Side-chain swaps in a minibinder against a Nonlabens protein

The target is the viral A-type inclusion protein from Nonlabens.

Target sequence: MKKTLYLIAIALFTLIACKNDPTPEEVALQIQMESYDLLKSEAMKVHDEIMPKMGVLMELKGELVANENDNELSEIATAAENLKASHDAMMSWMQDYSEKFPYGEPTPETKEALDEKLPILEQEVKEIVQLKDRTMLAIENAQELLKK

Starting minibinder sequence: SKLKKEDLDPQSKMFYDHAMHLASYIVKKGPEKAKEEVEQALKFFRMLVENFPLDITEFIIEEVLKKTGNKVPELVEFYKKFKKLKEEREKESQ

Computed backbone of the complex, before any changes:
Amino acid sequence: MKKTLYLIAIALFTLIACKNDPTPEEVALQIQMESYDLLKSEAMKVHDEIMPKMGVLMELKGELVANENDNELSEIATAAENLKASHDAMMSWMQDYSEKFPYGEPTPETKEALDEKLPILEQEVKEIVQLKDRTMLAIENAQELLKK
Amino acid sequence: SKLKKEDLDPQSKMFYDHAMHLASYIVKKGPEKAKEEVEQALKFFRMLVENFPLDITEFIIEEVLKKTGNKVPELVEFYKKFKKLKEEREKESQ
């Protein structure tokens, strides 16, 4: 009785393992698809971190221009330009992202499509992360100028 | 449009939030002082027309018009042209 149960259990495990084991190629594809989904989620997450700052960018730009003085004209002009550039870069990033990753497009399911699209998506995420850092710096610099 | 912000997928919410940012700032500055922001909104609307379903695009434009109280002529004119475009595409699909 015990030997019969072990043999049945071993047979079930081997049948399940043989039927359900992914190939190395299928595992690599799943990793690529998961990476794609994570990168899209990261792009949206970083975008959502910047969005509350968009009003702050334009408000600080307006305050810099209104409080301009002769002794700080070049610093104020540079800070105002950096605030505007950050705001405009966010708008441009949205357009570029939408063109490259169209609405409703499903996660690619082939190695060929993922090999093409993953590097592009990685670059988009890198760009929005860099934009976040530059946006926070532009805000900080403008706020320091307005304290003077 | 019968859509609500809560019904939007994450990508559409992202673009809705941008449009509402521009609308809010146009309201804050006043339309006469917000010419650059109006141009940015028009550019954003053109991108939506090219890249999003027309029903989602319609909802976003309508929400901007509501937020700006229909007081920005350039945005109102864009909406009128958009509605003609949407009607033409819907006829061609039938």
């Amino acid at each position: 009785m015990k030997k019969t149960l072990y043999l049945i259990a071993i047979a079930l495990f081997t049948l399940i393992a043989c039927k359900n084991d992914p190939t190395p190629e299928e595992v690599a594809l799943q990793i690529q698809m998961e990476s794609y989904d994570l990168l899209k989620s990261e792009a949206m997450k970083v975008h959502d971190e910047i969005m509350p700052k968009m009003g702050v960018l334009m408000e600080l730009k307006g305050e810099l221009v209104a409080n301009e003085n002769d002794n700080e004209l070049s610093e104020i002009a540079t800070a105002a330009e950096n605030l505007k550039a950050s705001h405009d870069a966010m708008m441009s990033w949205m357009q570029d992202y939408s063109e490259k990753f169209p609405y409703g497009e499903p996660t690619p399911e082939t190695k060929e499509a993922l090999d093409e699209k993953l590097p592009i998506l990685e670059q988009e995420v890198k760009e929005i992360v860099q934009l976040k850092d530059r946006t926070m710096l532009a805000i900080e610099n403008a706020q320091e100028l307005l304290k003077k | 449009s019968k859509l609500k912000k809560e019904d939007l997928d994450p990508q559409s919410k992202m673009f809705y939030d941008h449009a509402m940012h521009l609308a809010s700032y146009i309201v804050k500055k006043g339309p006469e002082k917000a010419k650059e922001e109006v141009e940015q909104a028009l550019k954003f609307f053109r991108m939506l027309v090219e890249n999003f379903p027309l029903d989602i695009t319609e909802f976003i434009i309508e929400e901007v018009l509501k937020k700006t109280g229909n007081k920005v002529p350039e945005l109102v004119e864009f909406y009128k042209k958009f509605k003609k475009l949407k009607e033409e595409r819907e006829k061609e699909s039938q």

All structures and outcomes here are computed predictions, not measurements, and real binding may differ.

Round 1 applies Pro10Met + His18Asn + Gln40Arg to the starting binder and is predicted to be strongly deleterious. His18, in binder helix 1, hydrogen-bonds to target His47 and lies against target Met51, Met90, Met91 and Met94, while Gln40 in helix 2 hydrogen-bonds to target Asp88. A small, polar asparagine probably covers those methionines poorly, but the variant has no reliable placement on the target, and no swap can be singled out.

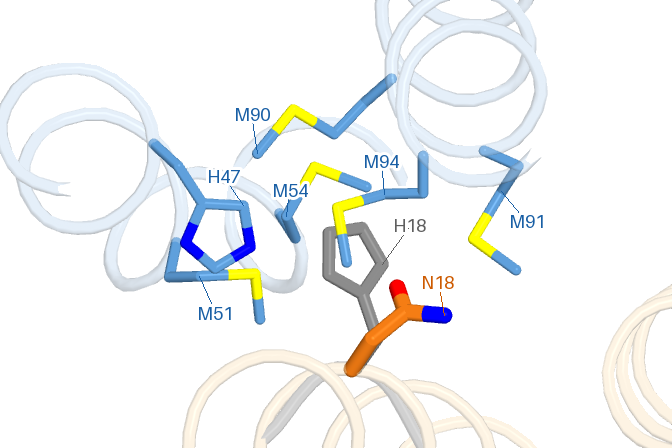
His18Asn is overlaid on the earlier pose near target His47, Met51 and Met94, with the old side chain gray, the new one orange and target residues blue. Here and below, any dashes link polar atoms that lie close in one sampled model; the discussion ignores those that don't recur across predictions.

Round 2 makes Pro10Ile alone, which the calculation strongly disfavors. Binder Pro10 only grazes target Met44, too little contact to explain why the variant cannot be docked with confidence. Proline often suits the beginning of a helix, so its role may be to shape the start of helix 1.

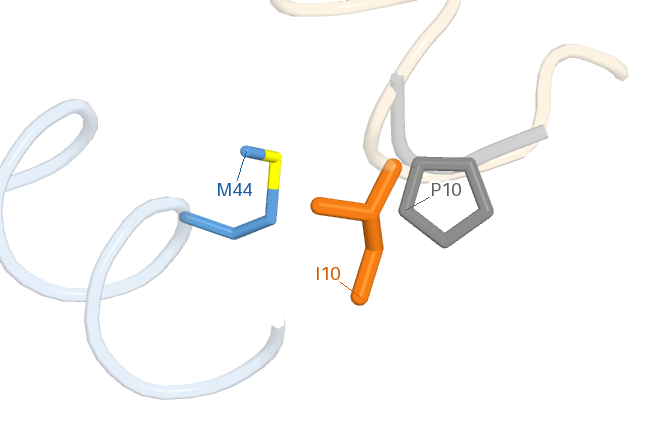
Pro10Ile is shown beside target Met44.

In round 3, Phe15Ile + His21Ser + Pro53Phe is predicted to be highly deleterious. Binder Phe15 rests on target Met94 and Ser98, His21 touches target Met51 and Met54 and hydrogen-bonds to target His87, and loop residue Pro53 meets target Tyr103. No dependable complex emerges, perhaps because removing both rings from helix 1 leaves the methionines poorly covered.

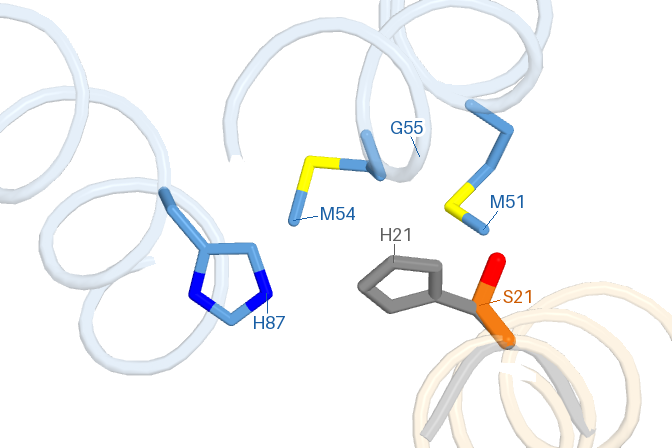
His21Ser is overlaid on the earlier pose near target Met51, Met54 and His87.

Round 4, Leu22Val + Glu36Gln, is heavily disfavored. Binder Leu22 contacts target Met91, and binder Glu36 forms a salt bridge with target Lys84. Valine is shorter and less suited to a helix, and glutamine has no charge. Either could matter, though the variant's binding mode is too uncertain to tell.

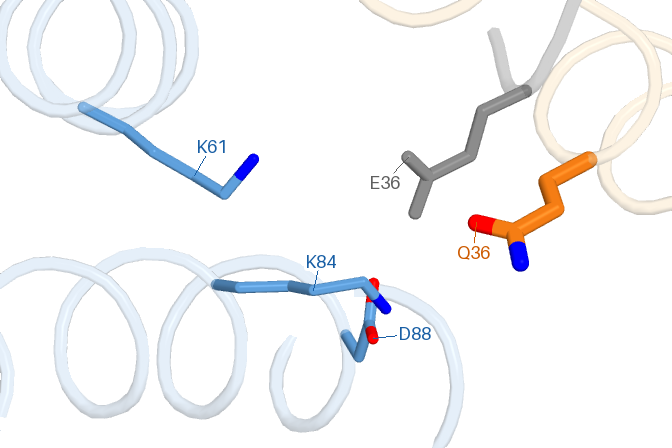
Glu36Gln is shown with target Lys61, Lys84 and Asp88.

Round 5 combines Gln11Ala + Glu37Leu, with a strongly deleterious predicted effect. Binder Gln11 lies against target Met44 and Tyr103 and hydrogen-bonds to the backbone of target Phe101, whereas Glu37 merely brushes target Met58. The new contacts are unresolved, but alanine's inability to make a side-chain hydrogen bond to the target loop is a plausible cause.

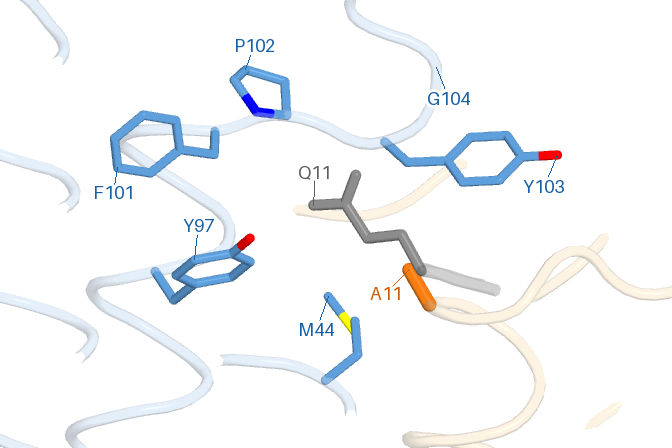
Gln11Ala is shown with target Met44, Phe101 and Tyr103.

Round 6 brings Asp17Leu + His21Asn, disfavored by a wide margin. The first swap removes a binder charge close to the like-charged target Asp48, and the second removes the ring that meets target Met51, Met54 and His87. Losing that ring may outweigh any relief of repulsion, although there is no trustworthy model of the complex to check.

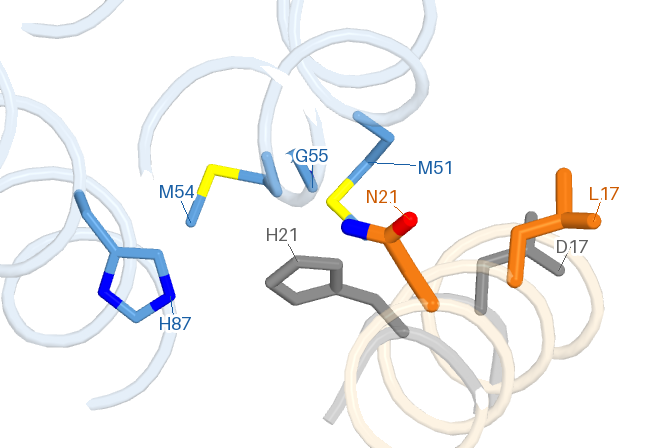
His21Asn + Asp17Leu is shown with target Met51, Met54 and His87.

In round 7, Met14Tyr + Met47Trp + Ile56Phe is predicted to be severely deleterious, leaving the starting design as the running best. Binder Met14 fits among target Met44, His47, Trp93 and Met94, while binder Met47 and Ile56 touch target Gln95 and Tyr103, respectively. The variant finds no convincing pose, possibly because a rigid ring cannot follow the contours that flexible Met14 fills.

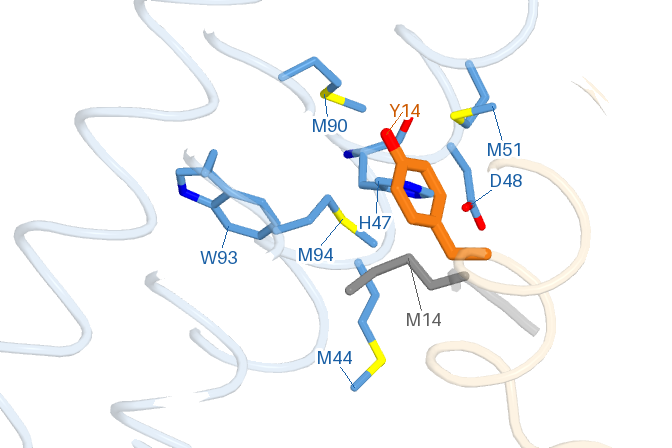
Met14Tyr is overlaid on the earlier pose among target Met44, His47, Trp93 and Met94.

Round 8 makes Met47Phe alone, which the calculation strongly favors. In binder helix 2, the methionine touches target Gln95, whereas the phenylalanine lies against target Ser98 and Glu99. Elsewhere, binder Gln11 gains a hydrogen bond to target Ser98, and binder Glu36 loses its salt bridge. The flat ring seems to seat this part of the target helix better. This variant becomes the running best.

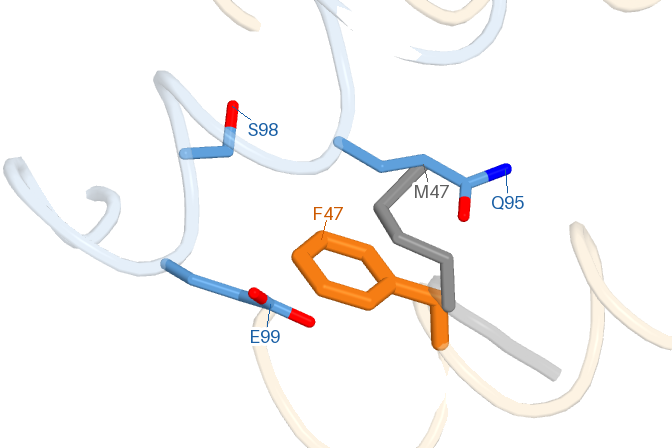
Met47Phe is shown with target Gln95, Ser98 and Glu99.

Round 9, Met14Arg + Tyr25Asp, is predicted to be strongly deleterious. Binder Arg14 forms a salt bridge with target Asp48 but gives up the packing against target Met44, His47 and Met94. Binder Tyr25 covers target Met58, while Asp25 hardly reaches target Gly55. The binder shifts, and its Gln11 loses its hydrogen bonds. New salt bridges, including binder Glu36 with target Lys61, apparently do not repay these losses.

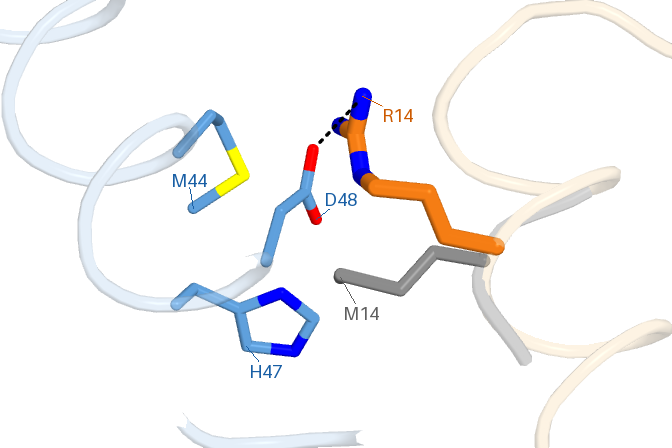
Met14Arg is shown near target Met44, His47 and Asp48, with the old binder overlaid on the new pose.

Round 10 tests Phe52Trp, and the calculation sharply disfavors it. Either ring in this binder loop contacts target Tyr103. With tryptophan, however, binder Asp9 loses its hydrogen bond to that tyrosine, and binder His18 loses its hydrogen bond to target His47 and its contact with target Met90. The larger ring may disturb the fit well beyond its own site.

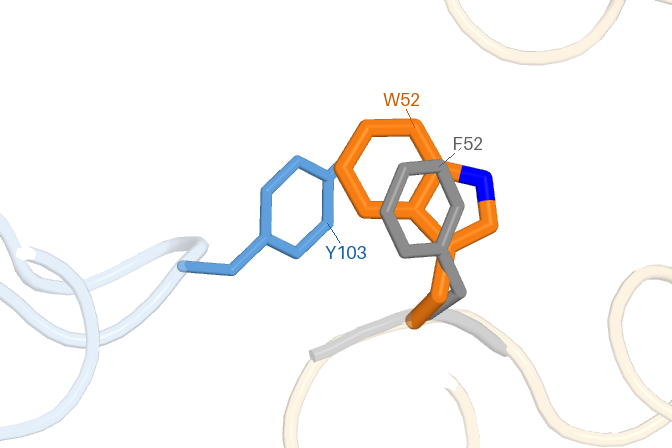
Phe52Trp is shown beside target Tyr103, with the old binder overlaid on the new pose.

In round 11, Lys5Glu + Val27Ala + Glu37Gln is predicted to be beneficial. None of the original binder residues has a lasting target contact in the running best, and of the new ones only Gln37 brushes target Met58. Binder Phe15 gains contact with target Gln95, and binder Glu36 regains its bridge to target Lys84 while nearing the like-charged Asp88. Binder His18 loses its hydrogen bond, and Leu22 leaves target Met91. These mixed changes do not explain the gain. All three swaps are carried forward.

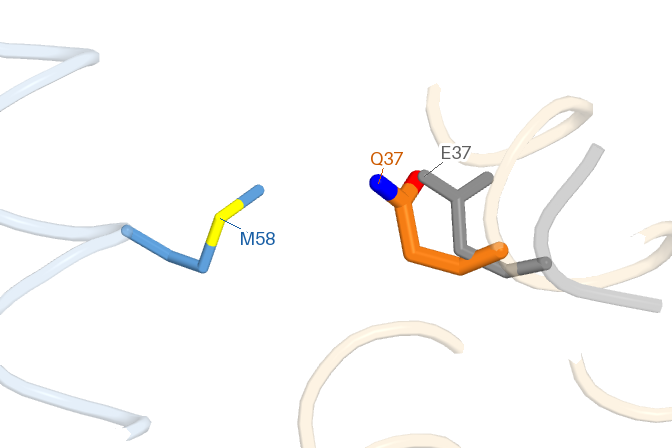
Glu37Gln is shown beside target Met58.

Round 12, Ile56Val, is predicted to be neutral. Ile56 in binder helix 3 touches target Tyr103, and the shorter valine no longer does so consistently, suggesting that this contact contributes little. The running best keeps isoleucine.

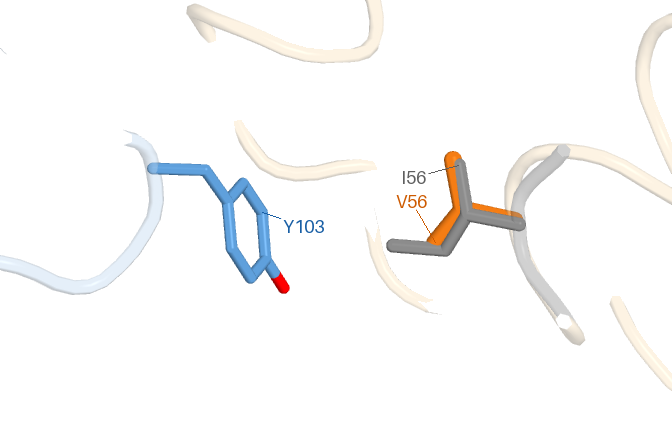
Ile56Val is shown beside target Tyr103.

Round 13 pairs His18Phe + Phe44Ile and is favored by the calculation. Binder Phe18 keeps the histidine's contacts with target Met51, Met91 and Met94 and extends to Met54, His87 and Met90. Binder Ile44 retains target Met91 but releases Met94, and binder His21 gains contact with target Met51. A nonpolar ring likely suits this methionine-rich surface, perhaps with room provided by the smaller Ile44, but neither swap is tested alone. Both join the running best.

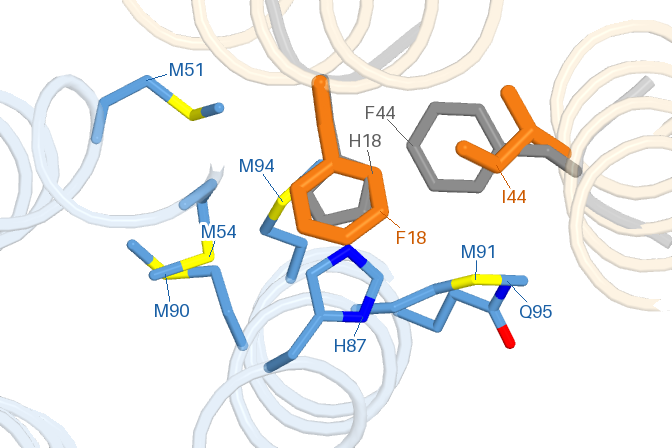
His18Phe + Phe44Ile is shown with target Met51, Met54, His87, Met90, Met91 and Met94.

In round 14, Gln11Tyr + Gln40Val + Phe47His is predicted to be deleterious. Binder Tyr11 spreads over more of the target than glutamine does and hydrogen-bonds to the backbone of target Ser98 and Phe101. Binder His47 trades packing against target Ser98 for a hydrogen bond, and Val40 loses the bond to target Asp88. Binder Pro10, Phe15 and Lys28 also lose their contacts with target Met44, Gln95 and Glu59, respectively. The local gains appear too small to offset this, and the swaps are dropped.

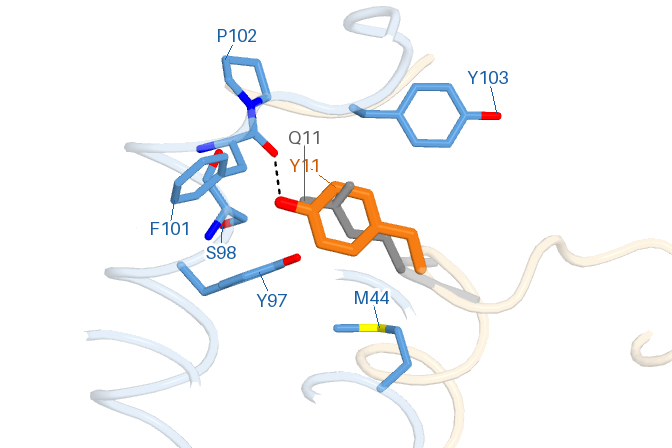
Gln11Tyr is shown with target Met44, Tyr97, Ser98, Phe101 and Tyr103.

Round 15 makes Gln40Asn, with a neutral predicted effect. The shorter binder amide still touches target Met91 but no longer hydrogen-bonds to target Asp88, so that bond seems dispensable. Glutamine stays in the running best.

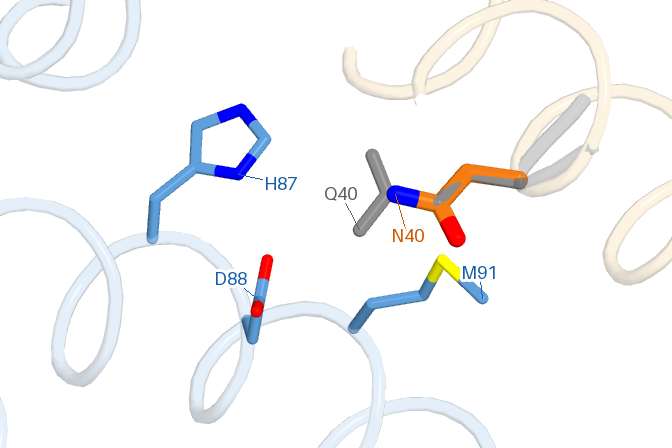
Gln40Asn is shown with target His87, Asp88 and Met91.

Round 16 tests Phe15Asp, which is strongly disfavored. Binder Phe15 lies across target Met94, Gln95 and Ser98, and with aspartate the binder can no longer be placed reliably. This lone swap probably both removes important packing and puts a charge where water has little access.

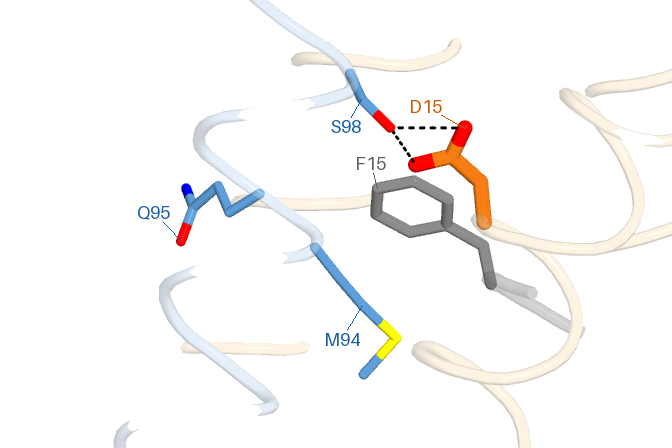
Phe15Asp is shown with target Met94, Gln95 and Ser98.

The overall best is the round 13 design, which carries Lys5Glu + His18Phe + Val27Ala + Glu37Gln + Phe44Ile + Met47Phe. The calculation greatly favors it over the start and models its interface with confidence.

Its sequence: SKLKEEDLDPQSKMFYDFAMHLASYIAKKGPEKAKEQVEQALKIFRFLVENFPLDITEFIIEEVLKKTGNKVPELVEFYKKFKKLKEEREKESQ

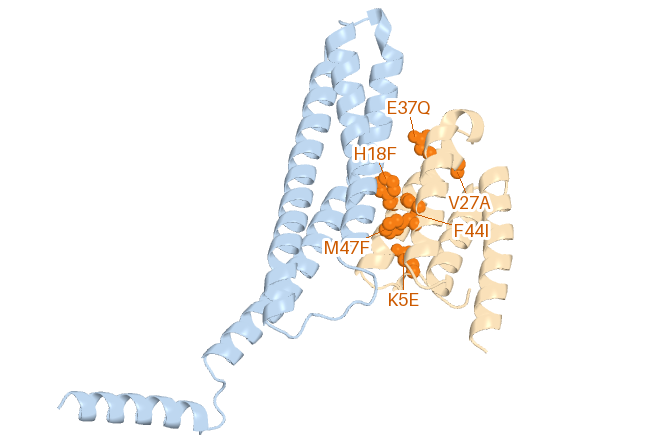
The final complex is shown with the target pale blue, the binder pale orange and the side chains that differ from the start as orange spheres.

The predictions favor a binder that covers this target's methionine-rich helices with nonpolar side chains of fitting size. Single swaps support phenylalanine at binder positions 15 and 47, against the target stretch from Met94 to Glu99, and proline at position 10. Combined swaps suggest, less directly, that the binder is well served by flexible Met14, aromatic Phe18 together with Ile44, the rings of His21 and Tyr25, and the amide of Gln11 bonding to target Ser98 and the Phe101 backbone.

Binder positions 40 and 56 tolerate slightly shorter side chains. The calculations argue against aspartate at binder position 15 and tryptophan at 52, and more tentatively against exchanging the packing at 14 and 25 for charges or putting small polar residues at 18 and 21. On this surface, an added salt bridge or hydrogen bond is not expected to help if the surrounding fit suffers.